The binder covered a largely helical surface of its target, where nonpolar and aromatic side chains lay alongside charged ones and an acidic loop. The target was the co-chaperone DjlA N-terminal domain-containing protein from Candidatus Lambdaproteobacteria, possibly just one domain of it. The binder was a 77-residue minibinder that made contact mainly through its first and third helices.

Target sequence: MNKDELVVVFKAAIAMARQDGDLKDNETKLINALLEAGGLSAAEVGGFDGKMDPHPEKKVGALESVKAKRTYLLVLATVAMADGSLDDVEVEYFNQMANRLGVGTINLKALTLDKAVATAKRIVGEASPTADGKGAPQPSDIDLM

Starting binder: NEVSVARLRRELRYIKNEMRRIARDPGVSRAELDRFLKWLKDLLADFADRVRTPEQKELYRRMARLYFIHRAPVEVF

Backbone model:
């Protein structure tokens, strides 16, 4: 997964968090922590309070790889958890839809917010341009969801 | 016209029930997923300036989160 795809992931997460108003402090802190883990600045993803593309994931070629789609879903689920634990419907839905996308099962039911954040930071950090092409997704690291 | 708490609770329950059904039926078509996405988007747009009390706003926020939980995977299919 390249940095352009990671930028799209963070733009989508910020757009989701802003959909019903201003970002909350906990959402901003969470997104900043994930950006830092990915080697990105807020400026590189367009900041938190500027005009934003509400659907950055729809750009042609933006999220084509399995790794990019999985990273996208993980980051969005983690940001959603900043506002409170996911309920059983949300967890089941994410897990089943991830499976249908062919990106593997995301098992969010076993995660606390802290574990979800730690997993997201690690996966985002592995998405840097220095990740080698031999790095097939590690099932244990991705399926800890 | 202000949307009642009772209406918000009914719609939230309906949305959760539909998402359970979709999660458990791999035969649900892409076209049906897109129709549900559009229906959710239109419902939230209709309610956006009709929620006034803190309880109404909280229920609306929960609906908006379910919308994103549905939208995220559908948008990257």
């Amino acid at each position: 997964m390249n940095k352009d795809e990671l930028v799209v992931v963070f733009k989508a997460a910020i757009a989701m968090a802003r959909q019903d108003g201003d970002l909350k402090d906990n959402e901003t802190k969470l997104i900043n922590a994930l950006l830092e883990a990915g080697g990105l600045s807020a400026a590189e993803v367009g900041g938190f309070d500027g005009k934003m593309d509400p659907h950055p994931e729809k750009k042609v070629g933006a999220l084509e790889s399995v790794k990019a789609k999985r990273t996208y879903l993980l980051v969005l689920a983690t940001v959603a958890m900043a506002d409170g634990s996911l309920d059983d419907v949300e967890v089941e839905y994410f897990n089943q839809m991830a499976n249908r996308l062919g990106v593997g099962t995301i098992n969010l039911k076993a995660l606390t917010l802290d574990k979800a954040v730690a997993t997201a930071k690690r996966i985002v950090g592995e998405a840097s341009p220095t990740a080698d092409g031999k790095g097939a997704p590690q099932p244990s690291d991705i399926d800890l969801m | 016209n202000e949307v009642s708490v009772a209406r918000l609770r009914r719609e939230l329950r309906y949305i959760k029930n539909e998402m359970r059904r979709i999660a458990r039926d791999p035969g649900v078509s892409r076209a049906e997923l897109d129709r549900f996405l559009k229906w959710l988007k239109d419902l939230l747009a209709d309610f956006a300036d009709r929620v006034r009390t803190p309880e109404q706003k909280e229920l609306y926020r929960r609906m908006a989160r379910l919308y994103f939980i549905h939208r995220a995977p559908v948008e990257v299919f």

All structures and binding effects here were computed, and only experiments could confirm them. Each mutant was built on the baseline, the best design up to that point. Changes always refer to binder residues.

## Mutant 1

The model said L44I/R71Y weakened the interface. In helix 3, R71 had rested against target H55 and hydrogen-bonded to it, whereas tyrosine lay against target P56 with no such bond. In helix 2, I44 lost leucine's faint contact with target Q19. The missing hydrogen bond was a plausible cost, and the baseline stayed.

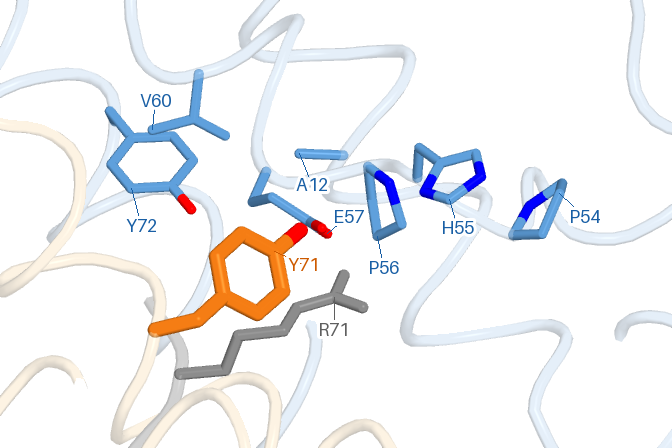
R71Y near target H55 and P56, with the old side chain gray, the new one orange and target residues blue. Only one of the repeated predictions is pictured each time, with dashes for its possible hydrogen bonds; the text goes by what most predictions agree on, which may be fewer bonds.

## Mutant 2

Against the baseline, R20M/L44W/Y67F was predicted to be worse. M20 in helix 1 added target E92 to its contact with target V89, and W44 reached target Q19, but F67 lost hold of Q19. Binder A23 and R24 also stopped packing against target E92. The larger nonpolar surface apparently did not offset the losses.

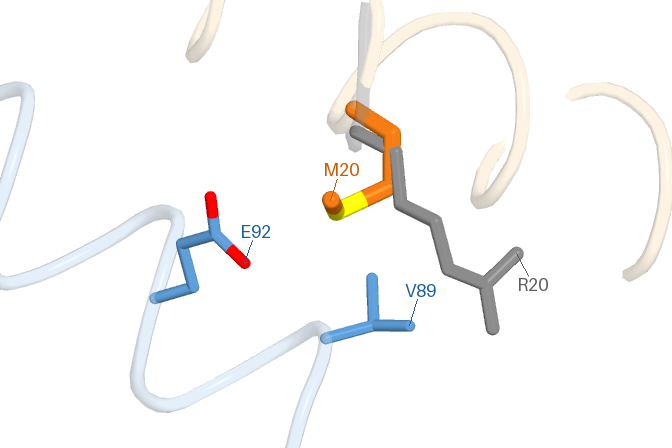
R20M beside target V89 and E92.

## Mutant 3

A quick modelled pass on R65M/F77I suggested much weaker binding. R65 in helix 3 had hydrogen-bonded to the backbone of target A80, G84 and S85 and formed a salt bridge with target E90. Methionine, uncharged and without a hydrogen-bond donor in its side chain, merely leaned on target D83. At the binder's C-terminus, I77 kept target L101 but lost M97. Losing the arginine network probably mattered most, although it was not tested alone.

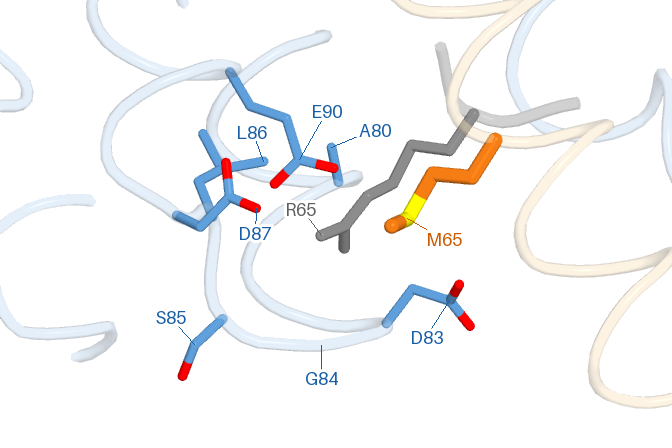
R65M among target A80, D83, G84, S85 and E90.

## Mutant 4

The model said H70F/P73W/E75V strengthened the interface, and this became the baseline. The binder settled into a different position. F70 stayed against target Y93 without histidine's hydrogen bond. P73 had touched target L73 and M97, while the larger tryptophan spanned target Y93 and M97 and hydrogen-bonded to Q96.

V75 gave up a salt bridge with target K58, but removed a negative charge next to target E57 and met target V60 and Y72. Better nonpolar coverage and less repulsion could both have contributed.

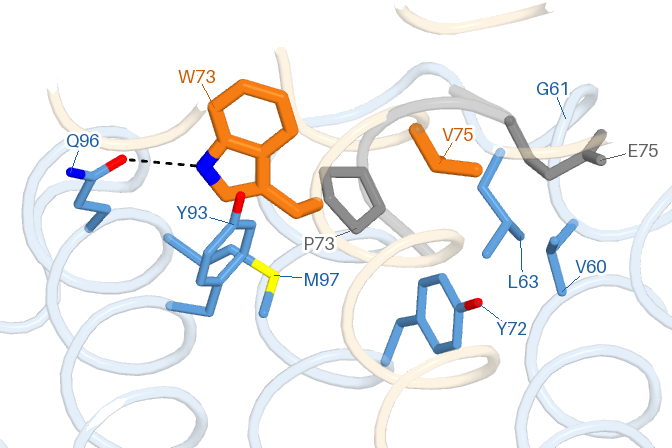
E75V and P73W near target V60, Y72, Y93, Q96 and M97, with the old binder laid onto the new pose.

## Mutant 5

Compared with the new baseline, A72G/W73L/F77N was predicted to be far worse. Glycine only grazed target Y72 and M97, which alanine had pressed against, and it also tends to destabilize helices. L73 still reached target Y93 and M97 but could not hydrogen-bond to Q96. N77 traded packing against target Q96 and R100 for a hydrogen bond to R100. Together, the smaller side chains probably left this patch poorly filled.

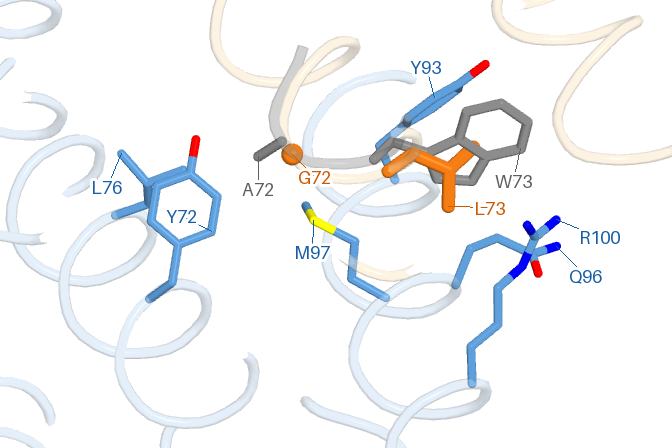
W73L and A72G near target Y72, Y93, Q96 and M97.

## Mutant 6

On a quick pass, R20Y/F68M/F77Y seemed to hurt predicted binding. Y20 gained a hydrogen bond to the backbone of target V89, and Y77 swapped its packing for a backbone hydrogen bond to target R100. F68 in helix 3 had covered target A15, M16 and Q19, but methionine kept only M16. A broad ring may have suited that surface better than a flexible chain.

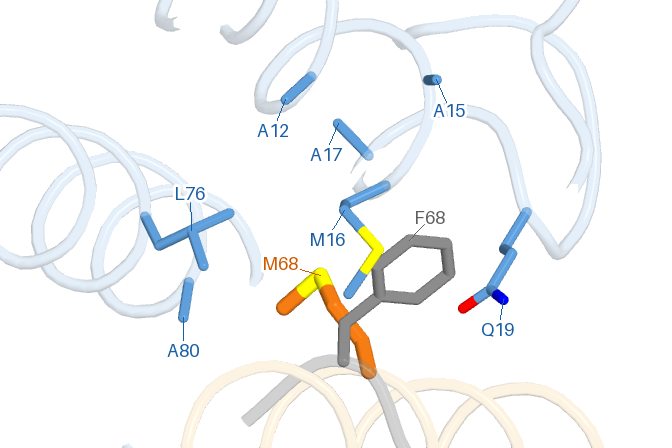
F68M near target A15, M16 and Q19.

## Mutant 7

The model said A72Y/W73L greatly weakened the interface. Where alanine had touched target Y72 and M97, the new tyrosine extended toward target A12, A15, M16, P56 and E57 and hydrogen-bonded to Q19. The binder moved, and its M19 lost target V89 and Y93. L73 again lacked the bond to target Q96. Tyrosine may have been too bulky, but sharing W73L with mutant 5 left the cause uncertain.

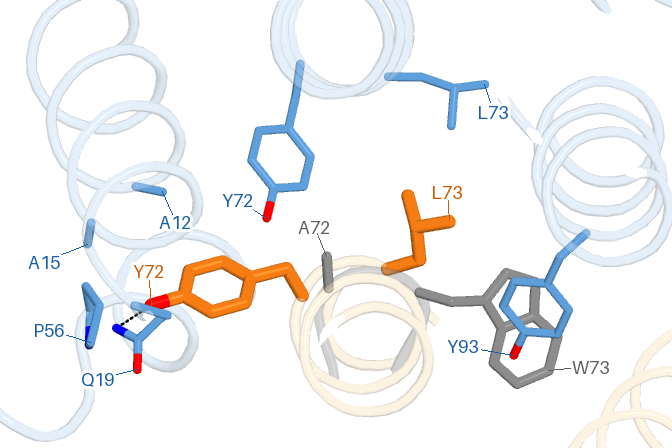
A72Y and W73L near target A12, Q19, P56, Y72 and Y93, with the old binder laid onto the new pose.

## Mutant 8

Set against the baseline, E58Y/A72L was predicted to be better and was carried forward. Leucine kept alanine's contacts with target Y72 and M97 and added target E57 and V60. Binder F68 also gained target P56 and L76. Position 58 made no lasting contact before or after, so leucine filling spare room was the likelier explanation.

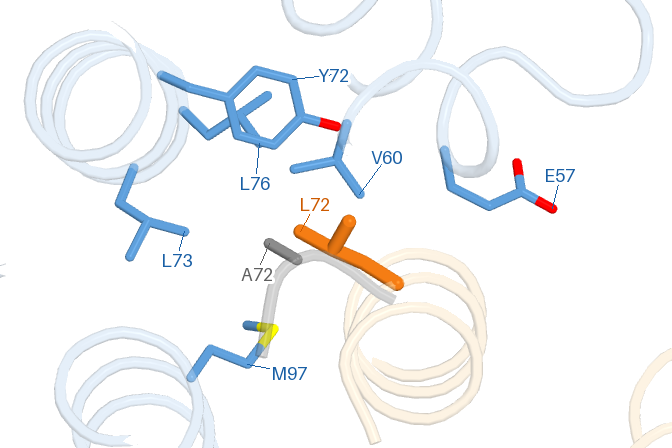
A72L among target E57, V60, Y72 and M97.

## Mutant 9

A quick pass on R62H/L66I/L72Y pointed to a large loss of predicted binding. The model could not place this binder reliably, so its contacts could not be read. In the baseline, R62 had formed salt bridges with target D87 and E90, L66 had touched E90, and L72 had sat against target V60, Y72 and M97. Tyrosine at binder position 72 had again accompanied a steep drop, consistent with crowding.

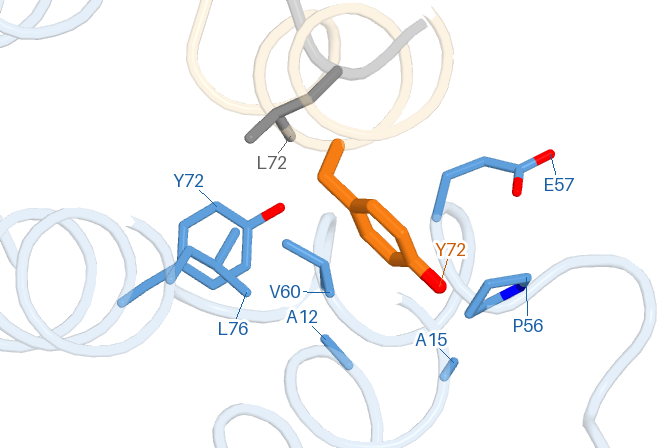
L72Y with target P56, E57, V60, Y72 and L76.

## Mutant 10

The model said A23P/R62K/F68Y left the interface about as strong, so the baseline stayed. P23 touched target Y93 and Q96 but lost alanine's backbone bond to Q96. K62 only brushed target D87 and E90, suggesting that arginine's salt bridges there were dispensable. Y68 kept most of phenylalanine's contacts, losing target L76 while hydrogen-bonding to the backbone of target A12.

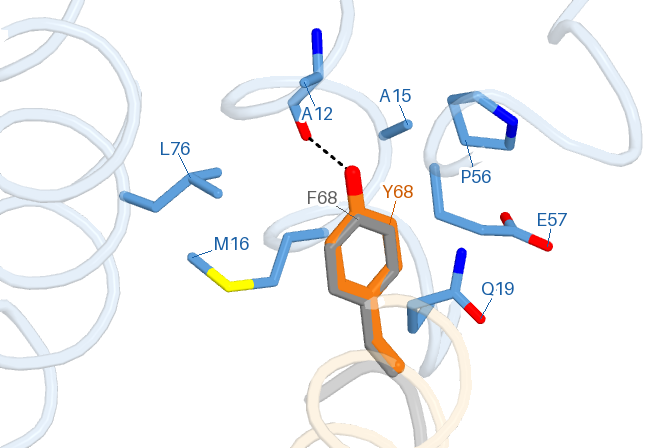
F68Y near target A12, M16, Q19, P56 and L76.

## Mutant 11

Relative to the baseline, L72P/V75A/F77H was predicted to be worse. P72 kept target M97 and met M16 and L76, but lost E57, V60 and Y72. A75 lost target K58, and H77 exchanged its packing for a backbone bond to target R100. Proline may also have distorted helix 3, where binder Y60 and R61 lost target D20.

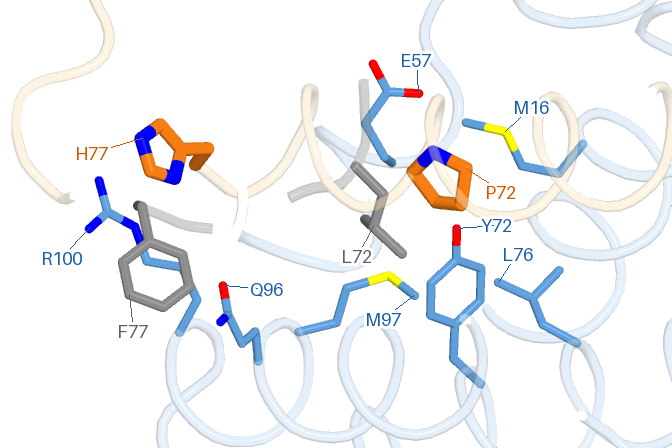
L72P and F77H near target M16, Y72, M97 and R100.

## Mutant 12

On a quick pass, V5L/R61K seemed neutral for predicted binding and was not kept. Position 5 in helix 1 stayed clear of the target. K61 preserved arginine's salt bridges with target D20 and D83 and added one with target E27. Either positive side chain appeared to suit this acidic patch.

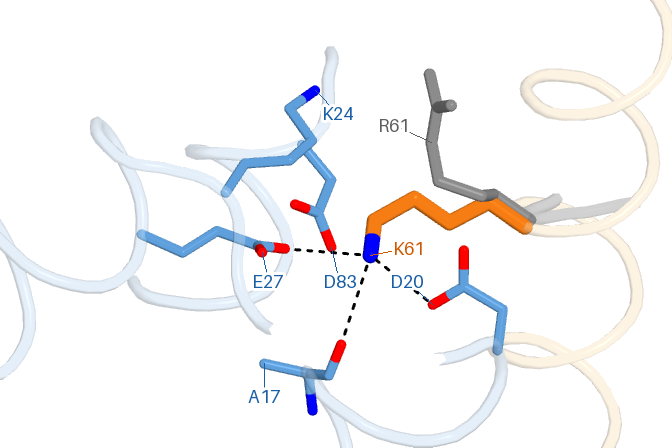
R61K near target D20, K24, E27 and D83.

## Mutant 13

The model said A23V/Y67S/W73F left the interface roughly as strong, and the baseline stood. V23 touched target E92, Y93 and Q96, while S67 gave up only a marginal contact with target Q19. F73 still covered target Y93 and M97 without bonding to Q96. An aromatic ring there may therefore have mattered more than tryptophan's hydrogen bond.

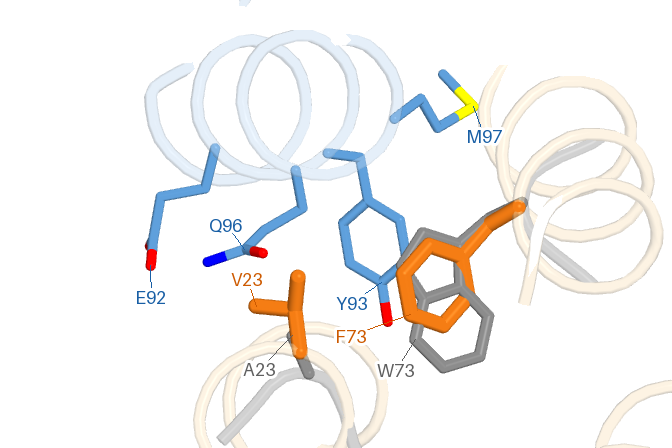
W73F and A23V near target E92, Y93, Q96 and M97.

## Mutant 14

Against the baseline, F68W/F70A was predicted to be far worse. W68 kept most of phenylalanine's contacts and hydrogen-bonded to target Q19, but lost target L76. A70 replaced ring packing against target Y93 with just a backbone hydrogen bond. Uncovering Y93 was a plausible cause, though a poor fit for tryptophan could not be excluded.

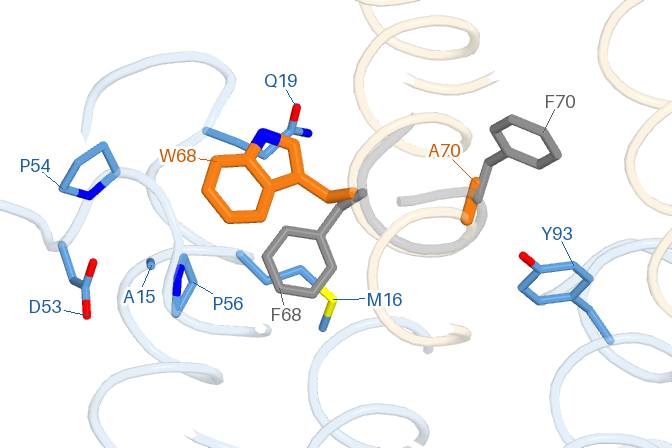
F68W and F70A near target M16, Q19, P56 and Y93.

## Mutant 15

A quick pass on V5L/Y67D/F77R suggested improved predicted binding, and it became the baseline. L5 remained away from the target, and D67, like tyrosine, only skimmed target Q19. R77 traded packing against target Q96, M97 and R100 for a backbone bond to R100, much as tyrosine and histidine had in poorer mutants. Binder R62 switched its salt bridging from target D87 and E90 to D83. These contacts did not clearly explain the gain.

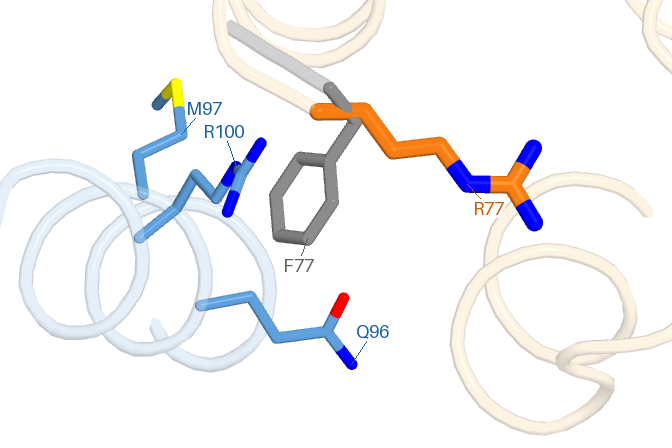
F77R near target Q96, M97 and R100.

## Mutant 16

The model said Y58E/L66I/F68H weakened the interface, so it was dropped. E58 lost a slight contact with target D83, and I66 touched target E90 as leucine had. H68 hydrogen-bonded to target Q19 but lost L76, while binder I69 lost target Y93. The smaller, more polar ring may have suited this mostly nonpolar site less well.

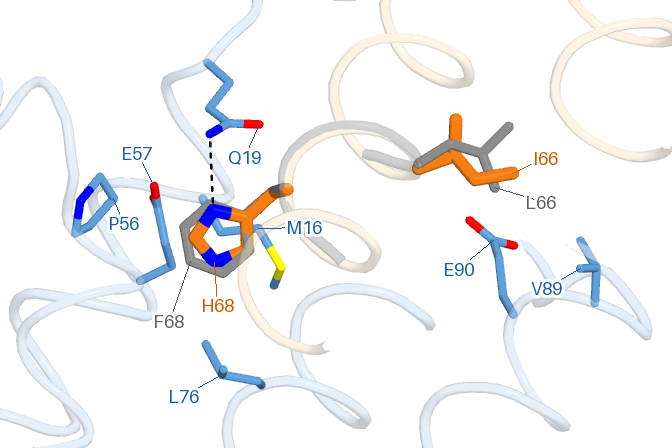
F68H and L66I near target M16, Q19, L76 and E90.

## The resulting design

Mutant 15 was the best overall, carrying V5L/E58Y/Y67D/H70F/A72L/P73W/E75V/F77R. It was predicted to bind far better than the starting binder, with a confidently modelled interface.

Final binder: NEVSLARLRRELRYIKNEMRRIARDPGVSRAELDRFLKWLKDLLADFADRVRTPEQKYLYRRMARLDFIFRLWVVVR

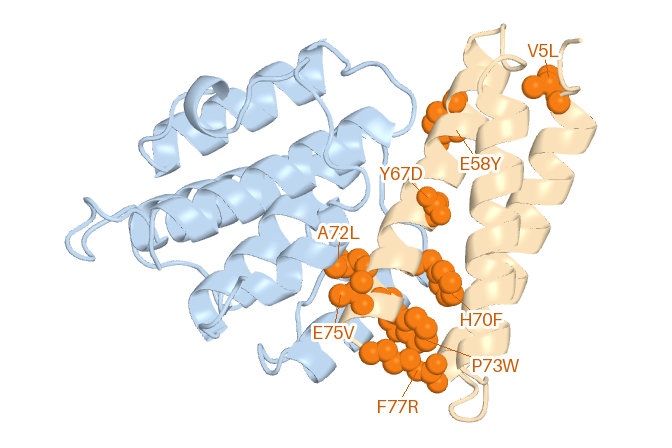
The final complex, with the target pale blue, the binder pale orange and side chains that differ from the start shown as orange spheres.

## What the target wanted

The predictions favored a binder whose third helix carried most of the interface, though grouped changes made each position's role an inference. On the nonpolar surface, they favored phenylalanine or tyrosine at binder position 68, over target M16, Q19 and P56, and phenylalanine at 70, beside I69 against target Y93. Position 72 suited leucine, reaching target V60, Y72 and M97. Position 73 suited tryptophan or phenylalanine across target Y93 and M97, and 75 suited valine near target E57.

At the acidic edge, they favored arginine at binder position 65, bonded to the backbone of target A80, G84 and S85 and paired with E90, and arginine or lysine at 61, near target D20 and D83. Helix 1 added salt bridges from K16 and R24 to target D87 and E92, respectively, though neither was varied. Binder positions 23 and 67 appeared tolerant.

The changes to avoid, on these predictions, were those that removed R65, stripped the ring from 70, or put leucine at 73 or glycine, proline or tyrosine at 72. Methionine, histidine and tryptophan at 68 also appeared only in poorer mutants. New hydrogen bonds did not reliably make up for lost nonpolar fit.